Interface edits in a minibinder against a Rhodobacterales helix-turn-helix transcriptional regulator

The binder covered a mostly helical surface of a helix-turn-helix transcriptional regulator from Rhodobacterales, where leucine, isoleucine, valine and methionine side chains lay among glutamates and serines. All structures and binding effects described here were computed, and none was measured.

Target sequence: MNTIDSVVGKRIRASRRALGMSQADLGRAIGVRFQQVQKYETGANRVSASRLWAIADVLGVDVTQFFDGIEPVVASGVGKDARTRDTMSYLSDSEKLELVELFSALPSSQRQAVLAIIRSMADSEAHAALAAVT

Starting binder, 92 residues: SSEEERQIRILLRILEILAKLGYKMFSSGENLNFVYKLVNLQVAAVLRPGSSPEAKELVIEHLEKVKEKYGKDNEKFKKKVEIQIEIIKKSQ

Predicted starting complex, target first:
Amino acid sequence: MNTIDSVVGKRIRASRRALGMSQADLGRAIGVRFQQVQKYETGANRVSASRLWAIADVLGVDVTQFFDGIEPVVASGVGKDARTRDTMSYLSDSEKLELVELFSALPSSQRQAVLAIIRSMADSEAHAALAAVT
Amino acid sequence: SSEEERQIRILLRILEILAKLGYKMFSSGENLNFVYKLVNLQVAAVLRPGSSPEAKELVIEHLEKVKEKYGKDNEKFKKKVEIQIEIIKKSQ
Repeated sequence: MNTIDSVVGKRIRASRRALGMSQADLGRAIGVRFQQVQKYETGANRVSASRLWAIADVLGVDVTQFFDGIEPVVASGVGKDARTRDTMSYLSDSEKLELVELFSALPSSQRQAVLAIIRSMADSEAHAALAAVT
Repeated sequence: SSEEERQIRILLRILEILAKLGYKMFSSGENLNFVYKLVNLQVAAVLRPGSSPEAKELVIEHLEKVKEKYGKDNEKFKKKVEIQIEIIKKSQ
């Protein structure tokens, strides 16, 4: 359906498989049937913010890892994964989750405009850090 | 249309979150320049041919709040936002 849902789903699947967990194991851990895990992993069903946090907790990863390196339509794809994560530290956990969910609902052209702005934020933070060091 | 209004509301909420983020992370002056970039994006979203009066009103109302929240101690920023509001109003 949406490109972001597909990439997030693939990331969930990769993290699950790295731990040797079946879809049934993950479904049991988060309180859903394995068929729903299957739909999350293919992007057929959008993962709610609360469910995504539960999945990240079970898989032992930071929820932001599901969004790292997404080309060129997502907020976290500013090309500086560590700096993007540092920039996002100014947001509460609920604001991070809300941003991800809202971003996935935007038309593609608006997603690219928002991404360009976020990349500008990350670049400006790097310039400010260099200026502070002199 | 109702789909247009829904998409504008989603955009405005994202930009509200990003404004809070940029305001916290950038130094004084740079923070308002960043917020103004977000203002320009909202204005562009509703100056497209065929944008409805309802979508334009949503952006105007949001820009009034941006002006009050971020402009109370900076007259240049306040006036820049006021100009953008007037541009939208004249596009109707």

The binder met this surface through its first helix, the following loop and its second helix. Each mutant was compared with its parent, the best design up to that point.

The double edit L18Q and L21I was predicted to be deleterious. In the parent's first helix, Leu18 lay against target Ile118, and Leu21 against target Thr87, Tyr90, Leu91 and Met121. The mutant could not be placed reliably. A polar amide and a β-branched side chain may each have suited this largely nonpolar patch less well, but their effects were not separated.

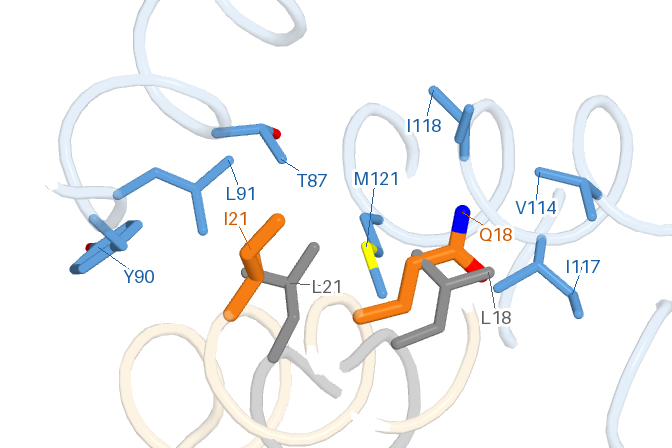
L18Q and L21I near target Tyr90, Leu91, Ile118 and Met121, with old side chains in gray, new ones in orange and target residues in blue. Only one of the repeated predictions is pictured each time, with dashes for its possible hydrogen bonds; the text goes by what most predictions agree on, which may be fewer bonds.

R13V with L41I left the modelled interaction about unchanged, and the parent was kept. Binder Arg13, in the first helix, had formed a salt bridge with target Glu98 and touched Leu102, while binder Leu41, in the second, had met target Ala113 and Ile117. The new contacts were uncertain, but the result suggested that the salt bridge was dispensable.

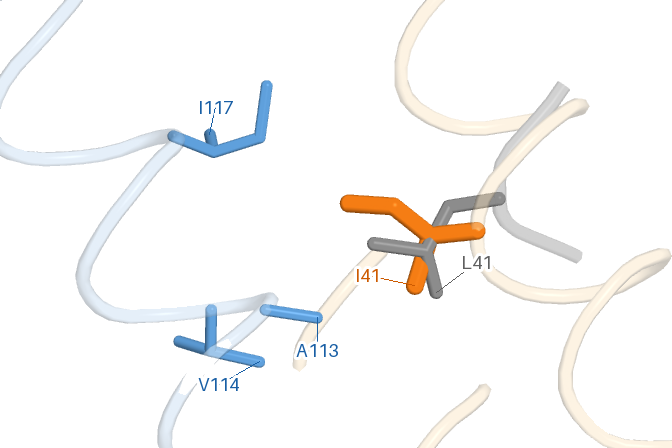
L41I beside target Ala113, Val114 and Ile117.

With I14V and I17E, the modelled interaction became weaker. Both edits fell in the first helix, where Ile14 had nestled among target Leu99, Leu102, Leu106 and Val114, and Ile17 had touched target Leu91 and Glu98. No dependable pose emerged. Valine may have underfilled the hydrophobic cluster, or the new glutamate may have been repelled by Glu98.

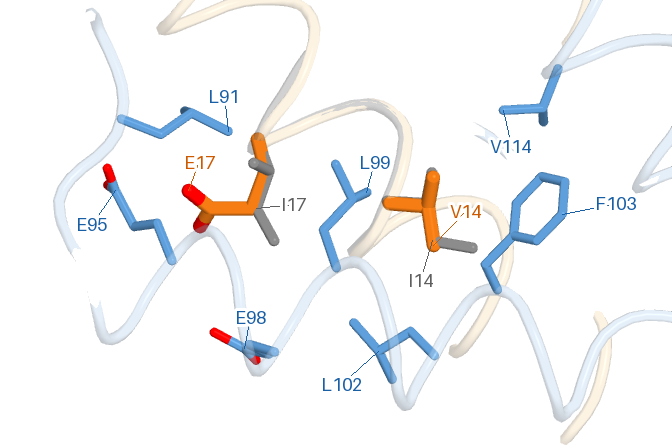
I14V and I17E overlaid on the parent's pose, with target Leu91, Glu98, Leu99, Leu102 and Val114.

F26L was predicted to be neutral and was not carried forward. In the binder's loop, Phe26 had rested on target Met121 and Ser124. The leucine's placement was unresolved, but an aromatic ring appeared unnecessary here, at least in the starting design.

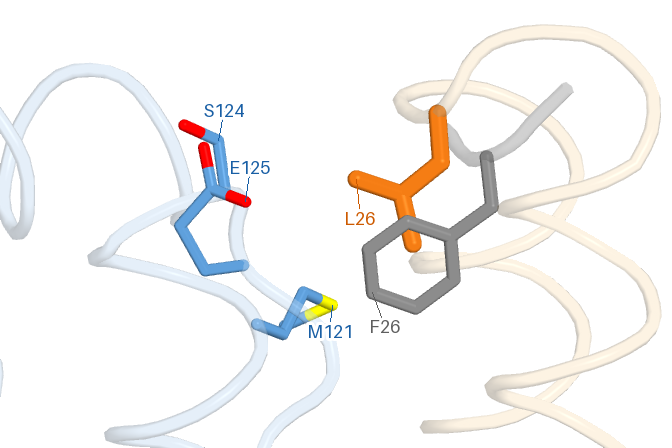
F26L beside target Met121, Ser124 and Glu125.

Combining L11Q and I14D in the first helix was predicted to destabilize the complex. Binder Leu11 had only grazed target Leu106, Gln110 and Val114, whereas binder Ile14 had sat within the leucine-rich cluster. The cost of burying a charged aspartate there seemed the likelier cause, although the mutant lacked a reliable pose and neither edit was tested alone.

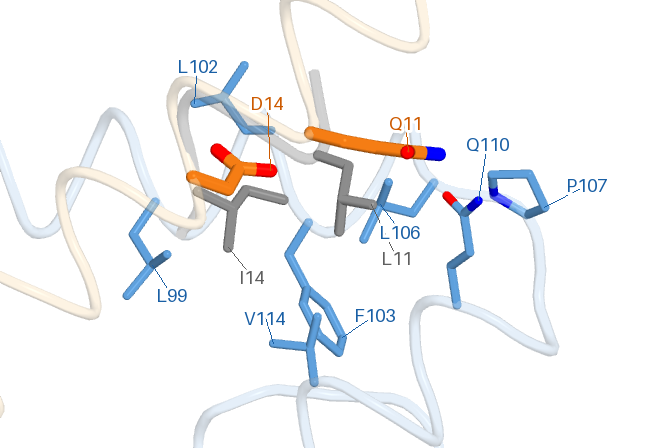
L11Q and I14D overlaid on the parent's pose, with target Leu99, Leu102, Leu106, Gln110 and Val114.

R13K made no appreciable difference to predicted binding, so the starting design remained the parent. Lysine preserved the positive charge and long aliphatic stem that arginine had presented to target Glu98 and Leu102. Its own contacts were unclear, but the result agreed with the earlier hint that this position was tolerant.

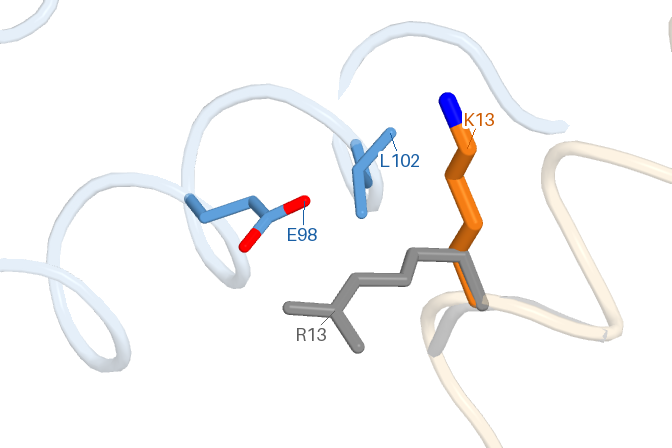
R13K overlaid on the parent's pose, with target Glu98 and Leu102.

F34Y was predicted to stabilize the complex greatly, and this mutant became the parent. In the second helix, Phe34 had lain against target Ile117 and Met121. Tyrosine kept Met121 but exchanged Ile117 for target Ser120 and Ser124, hydrogen bonding to both side chains and to the Ser120 backbone. Its hydroxyl plausibly suited this polar edge of the site.

Elsewhere, binder Leu11 settled against target Leu106, binder Lys24 gained a hydrogen bond to the backbone of target Tyr90, and binder Phe26 reached target Glu125. Binder Gln7 and Leu41 lost contact with target Pro107 and Ile117, respectively. Some of the predicted gain may therefore have come from a wider adjustment of the interface.

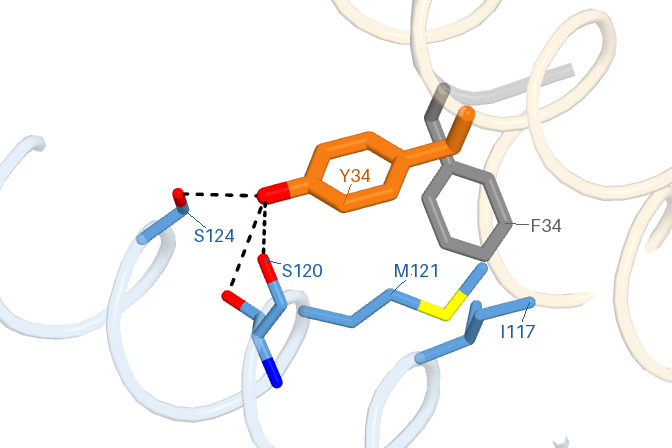
F34Y among target Ile117, Ser120, Met121 and Ser124.

I10R together with F26I made the modelled interaction much weaker. In the parent, Ile10 of the first helix had contacted target Leu102, Ala105 and Leu106, and Phe26 of the loop had covered target Met121, Ser124 and Glu125. Either patch could have been disturbed, and with no trustworthy pose this mutant alone could not show which.

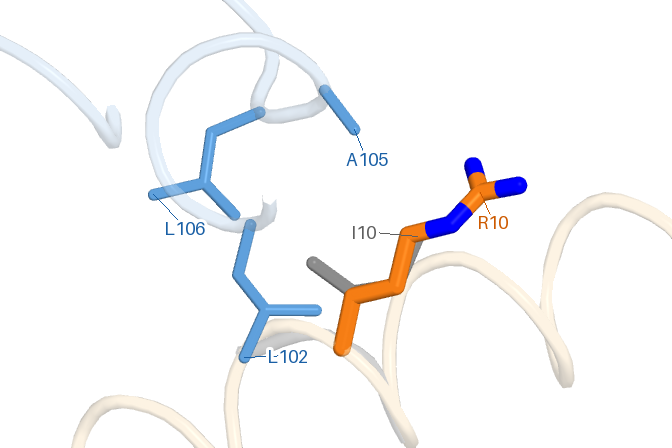
I10R overlaid on the parent's pose, with target Leu102, Ala105 and Leu106.

The pair L21F and E30I was predicted to be strongly deleterious. Binder Leu21 had fitted among target Thr87, Tyr90, Leu91 and Met121, while Glu30, in the binder's second helix, had only brushed target Ser124. The mutant's arrangement was uncertain. A rigid ring may have crowded position 21, though the loss of the glutamate could also have mattered.

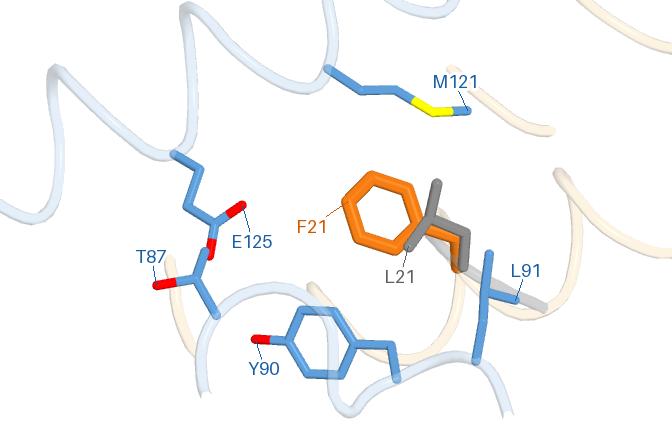
L21F among target Thr87, Tyr90, Leu91, Met121 and Glu125.

I10R with L21M strengthened the modelled interaction, and both edits were carried forward. Binder Arg10 retained target Leu102 and Ala105 but lost Leu106, and binder Met21 retained target Thr87, Leu91 and Met121 but lost Tyr90. These contacts did not explain the gain, although flexible methionine may have fitted its hollow more comfortably. Neither edit could be credited alone, but the tolerance of Arg10 cast suspicion on F26I in the earlier pair.

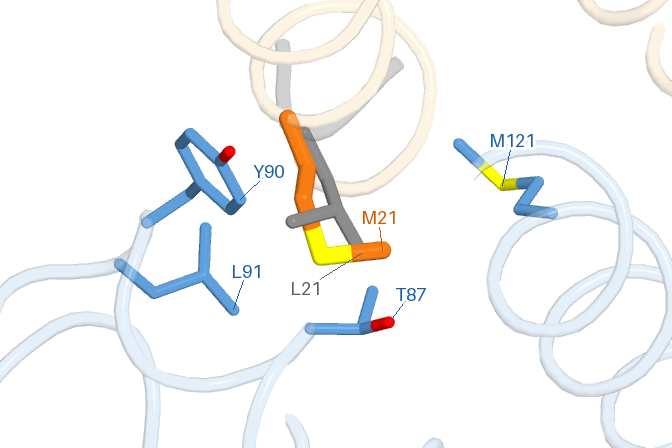
L21M among target Thr87, Tyr90, Leu91 and Met121.

Q7N and F26I together were predicted to destabilize the complex severely. In the first helix, Gln7 had hydrogen bonded to the backbone of target Ala105, whereas the shorter Asn7 leaned on target Pro107. Binder Ile26 held none of the phenylalanine's contacts. Binder Met21 gained target Met88, but binder Tyr34 lost both its packing and its hydrogen bonds with target Ser120, suggesting that the disruption spread beyond the edited sites.

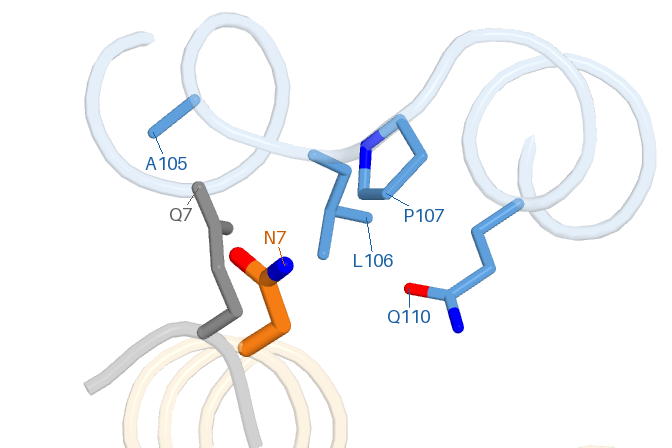
Q7N near target Ala105, Leu106, Pro107 and Gln110.

F26I alone made the modelled interaction far weaker, so this edit could have accounted for the preceding loss. Where binder Phe26 had covered target Met121, Ser124 and Glu125, isoleucine made no lasting contact, and binder Tyr34 again lost its hydrogen bonds to target Ser120. Since leucine had been tolerated, albeit in an earlier parent, branching close to the loop's backbone seemed a likelier cause than loss of the ring alone.

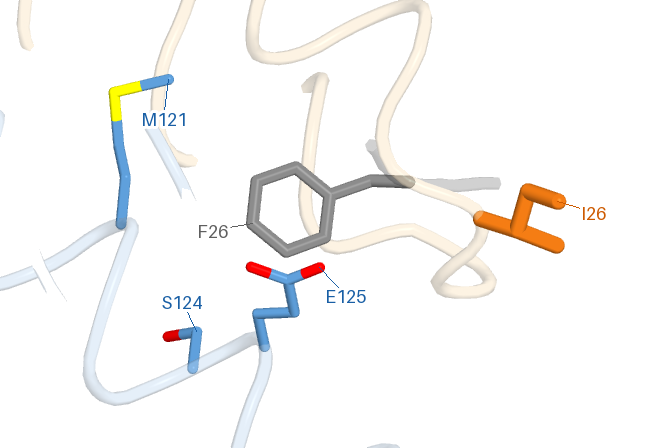
F26I beside target Met121, Ser124 and Glu125.

For I14L with M25I, the prediction was strongly deleterious. In the first helix, Ile14 had occupied the target's leucine-rich cluster, and Met25 had spanned target Thr87, Tyr90, Met121 and Glu125. No reliable complex was obtained. Both edits preserved hydrophobicity, which suggested that side-chain shape mattered at one or both positions.

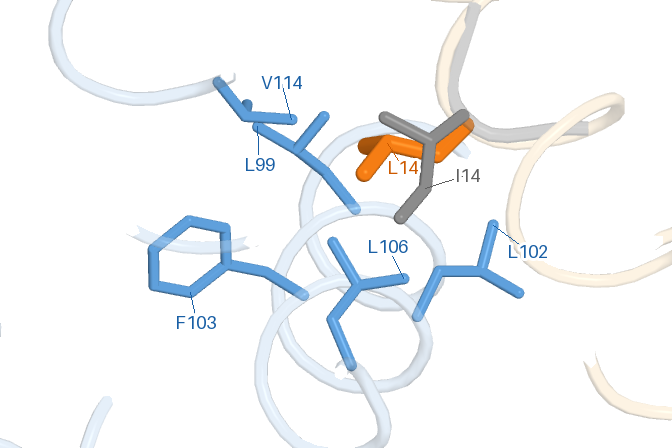
I14L among target Leu99, Leu102, Phe103, Leu106 and Val114.

M21T combined with K24Q sharply weakened the modelled interaction. Binder Met21 had reached target Thr87, Leu91 and Met121, while Lys24, a helical turn further along, had lain against target Tyr90 and hydrogen bonded to its backbone. The new contacts could not be assigned. Threonine may have been too short and polar for the hollow, and glutamine removed a positive charge near an acidic part of the target.

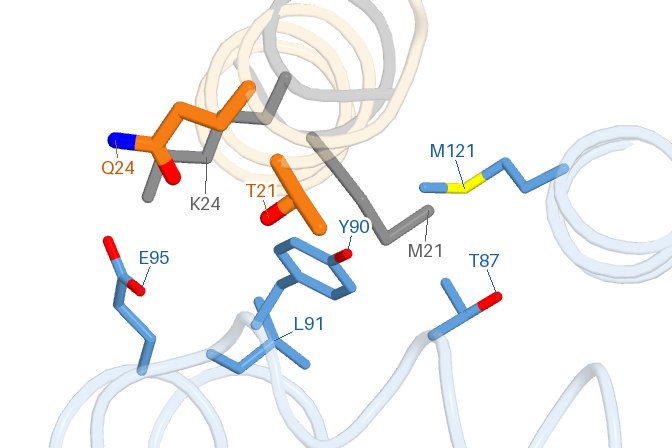
M21T and K24Q near target Thr87, Tyr90, Leu91, Glu95 and Met121.

K24R with Y34L was predicted to be beneficial, and this mutant became the parent. Binder Arg24 kept the lysine's contacts with target Tyr90 and added a salt bridge to target Glu95. Binder Leu34 touched only target Met121, giving up the tyrosine's packing and hydrogen bonds with Ser120 and Ser124. The salt bridge may have outweighed that loss, or leucine may itself have fitted well. In either case, the tyrosine's hydrogen bonds were not required in this design.

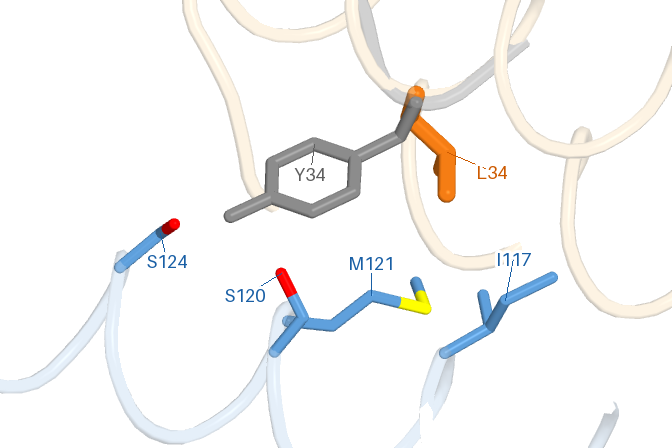
Y34L near target Ile117, Ser120, Met121 and Ser124.

In this parent, F26I was predicted to destabilize the complex greatly and was not kept. Binder Phe26 had rested on target Met121 and Ser124, and the mutant could not be positioned with confidence. Because binder Tyr34 was already gone, the loss of its hydrogen bonds was unlikely to be the whole explanation for isoleucine's effect.

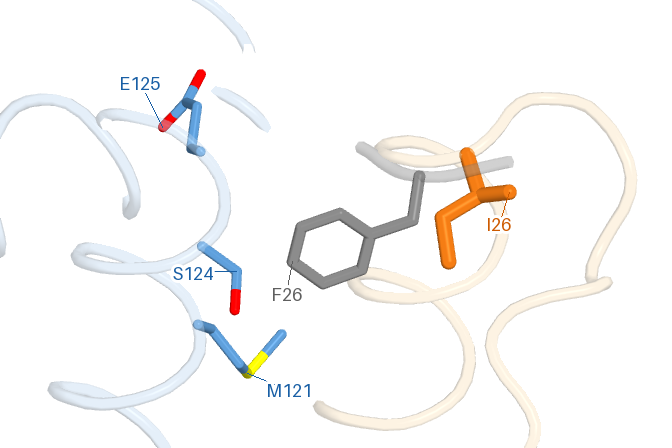
F26I overlaid on the parent's pose, with target Met121, Ser124 and Glu125.

The best design overall carried I10R, L21M, K24R and F34L, the last reached by way of tyrosine. Its interface was predicted with confidence, and its modelled interaction was far stronger than that of the starting design.

Final binder: SSEEERQIRRLLRILEILAKMGYRMFSSGENLNLVYKLVNLQVAAVLRPGSSPEAKELVIEHLEKVKEKYGKDNEKFKKKVEIQIEIIKKSQ

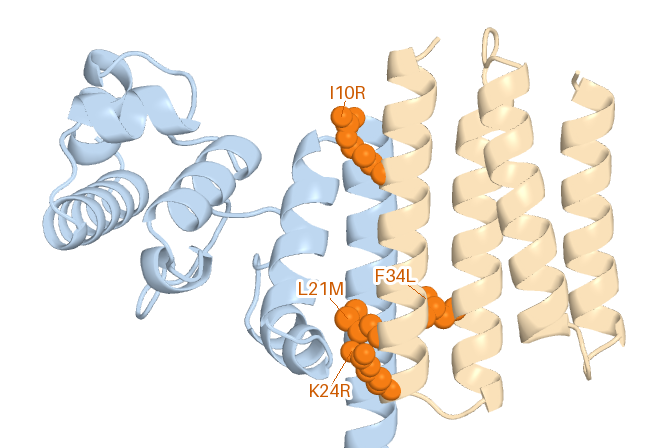
The whole final complex, with the target in pale blue, the binder in pale orange and side chains that differ from the start as orange spheres.

Taken together, the predictions favored a hydrophobic face on the binder's first helix. Ile14 filled the cluster of target Leu99, Leu102, Leu106 and Val114, flanked by binder Ile17 and Leu18, while flexible methionines at 21 and 25 bridged target Thr87 and Met121. Long basic side chains suited the margins, with binder Lys20 and Arg24 pairing with target Glu95, the more tolerant Arg13 pairing with target Glu98, and binder Arg10 lying on target Leu102 and Ala105. In the loop, the predictions favored keeping Phe26 against target Met121 and Ser124, although leucine was neutral in the starting design. In the second helix, Leu38 and Leu41 covered target Ile117, and Lys37 hydrogen bonded to target Ser120. Position 34 was served well by tyrosine, or by leucine in the company of Arg24.

The predictions argued most clearly against isoleucine at binder position 26. On the less direct evidence of paired edits, they also disfavored replacing Ile14, placing polar or acidic groups at 17 or 18, using β-branched side chains at 21 or 25, and putting an aromatic ring at 21.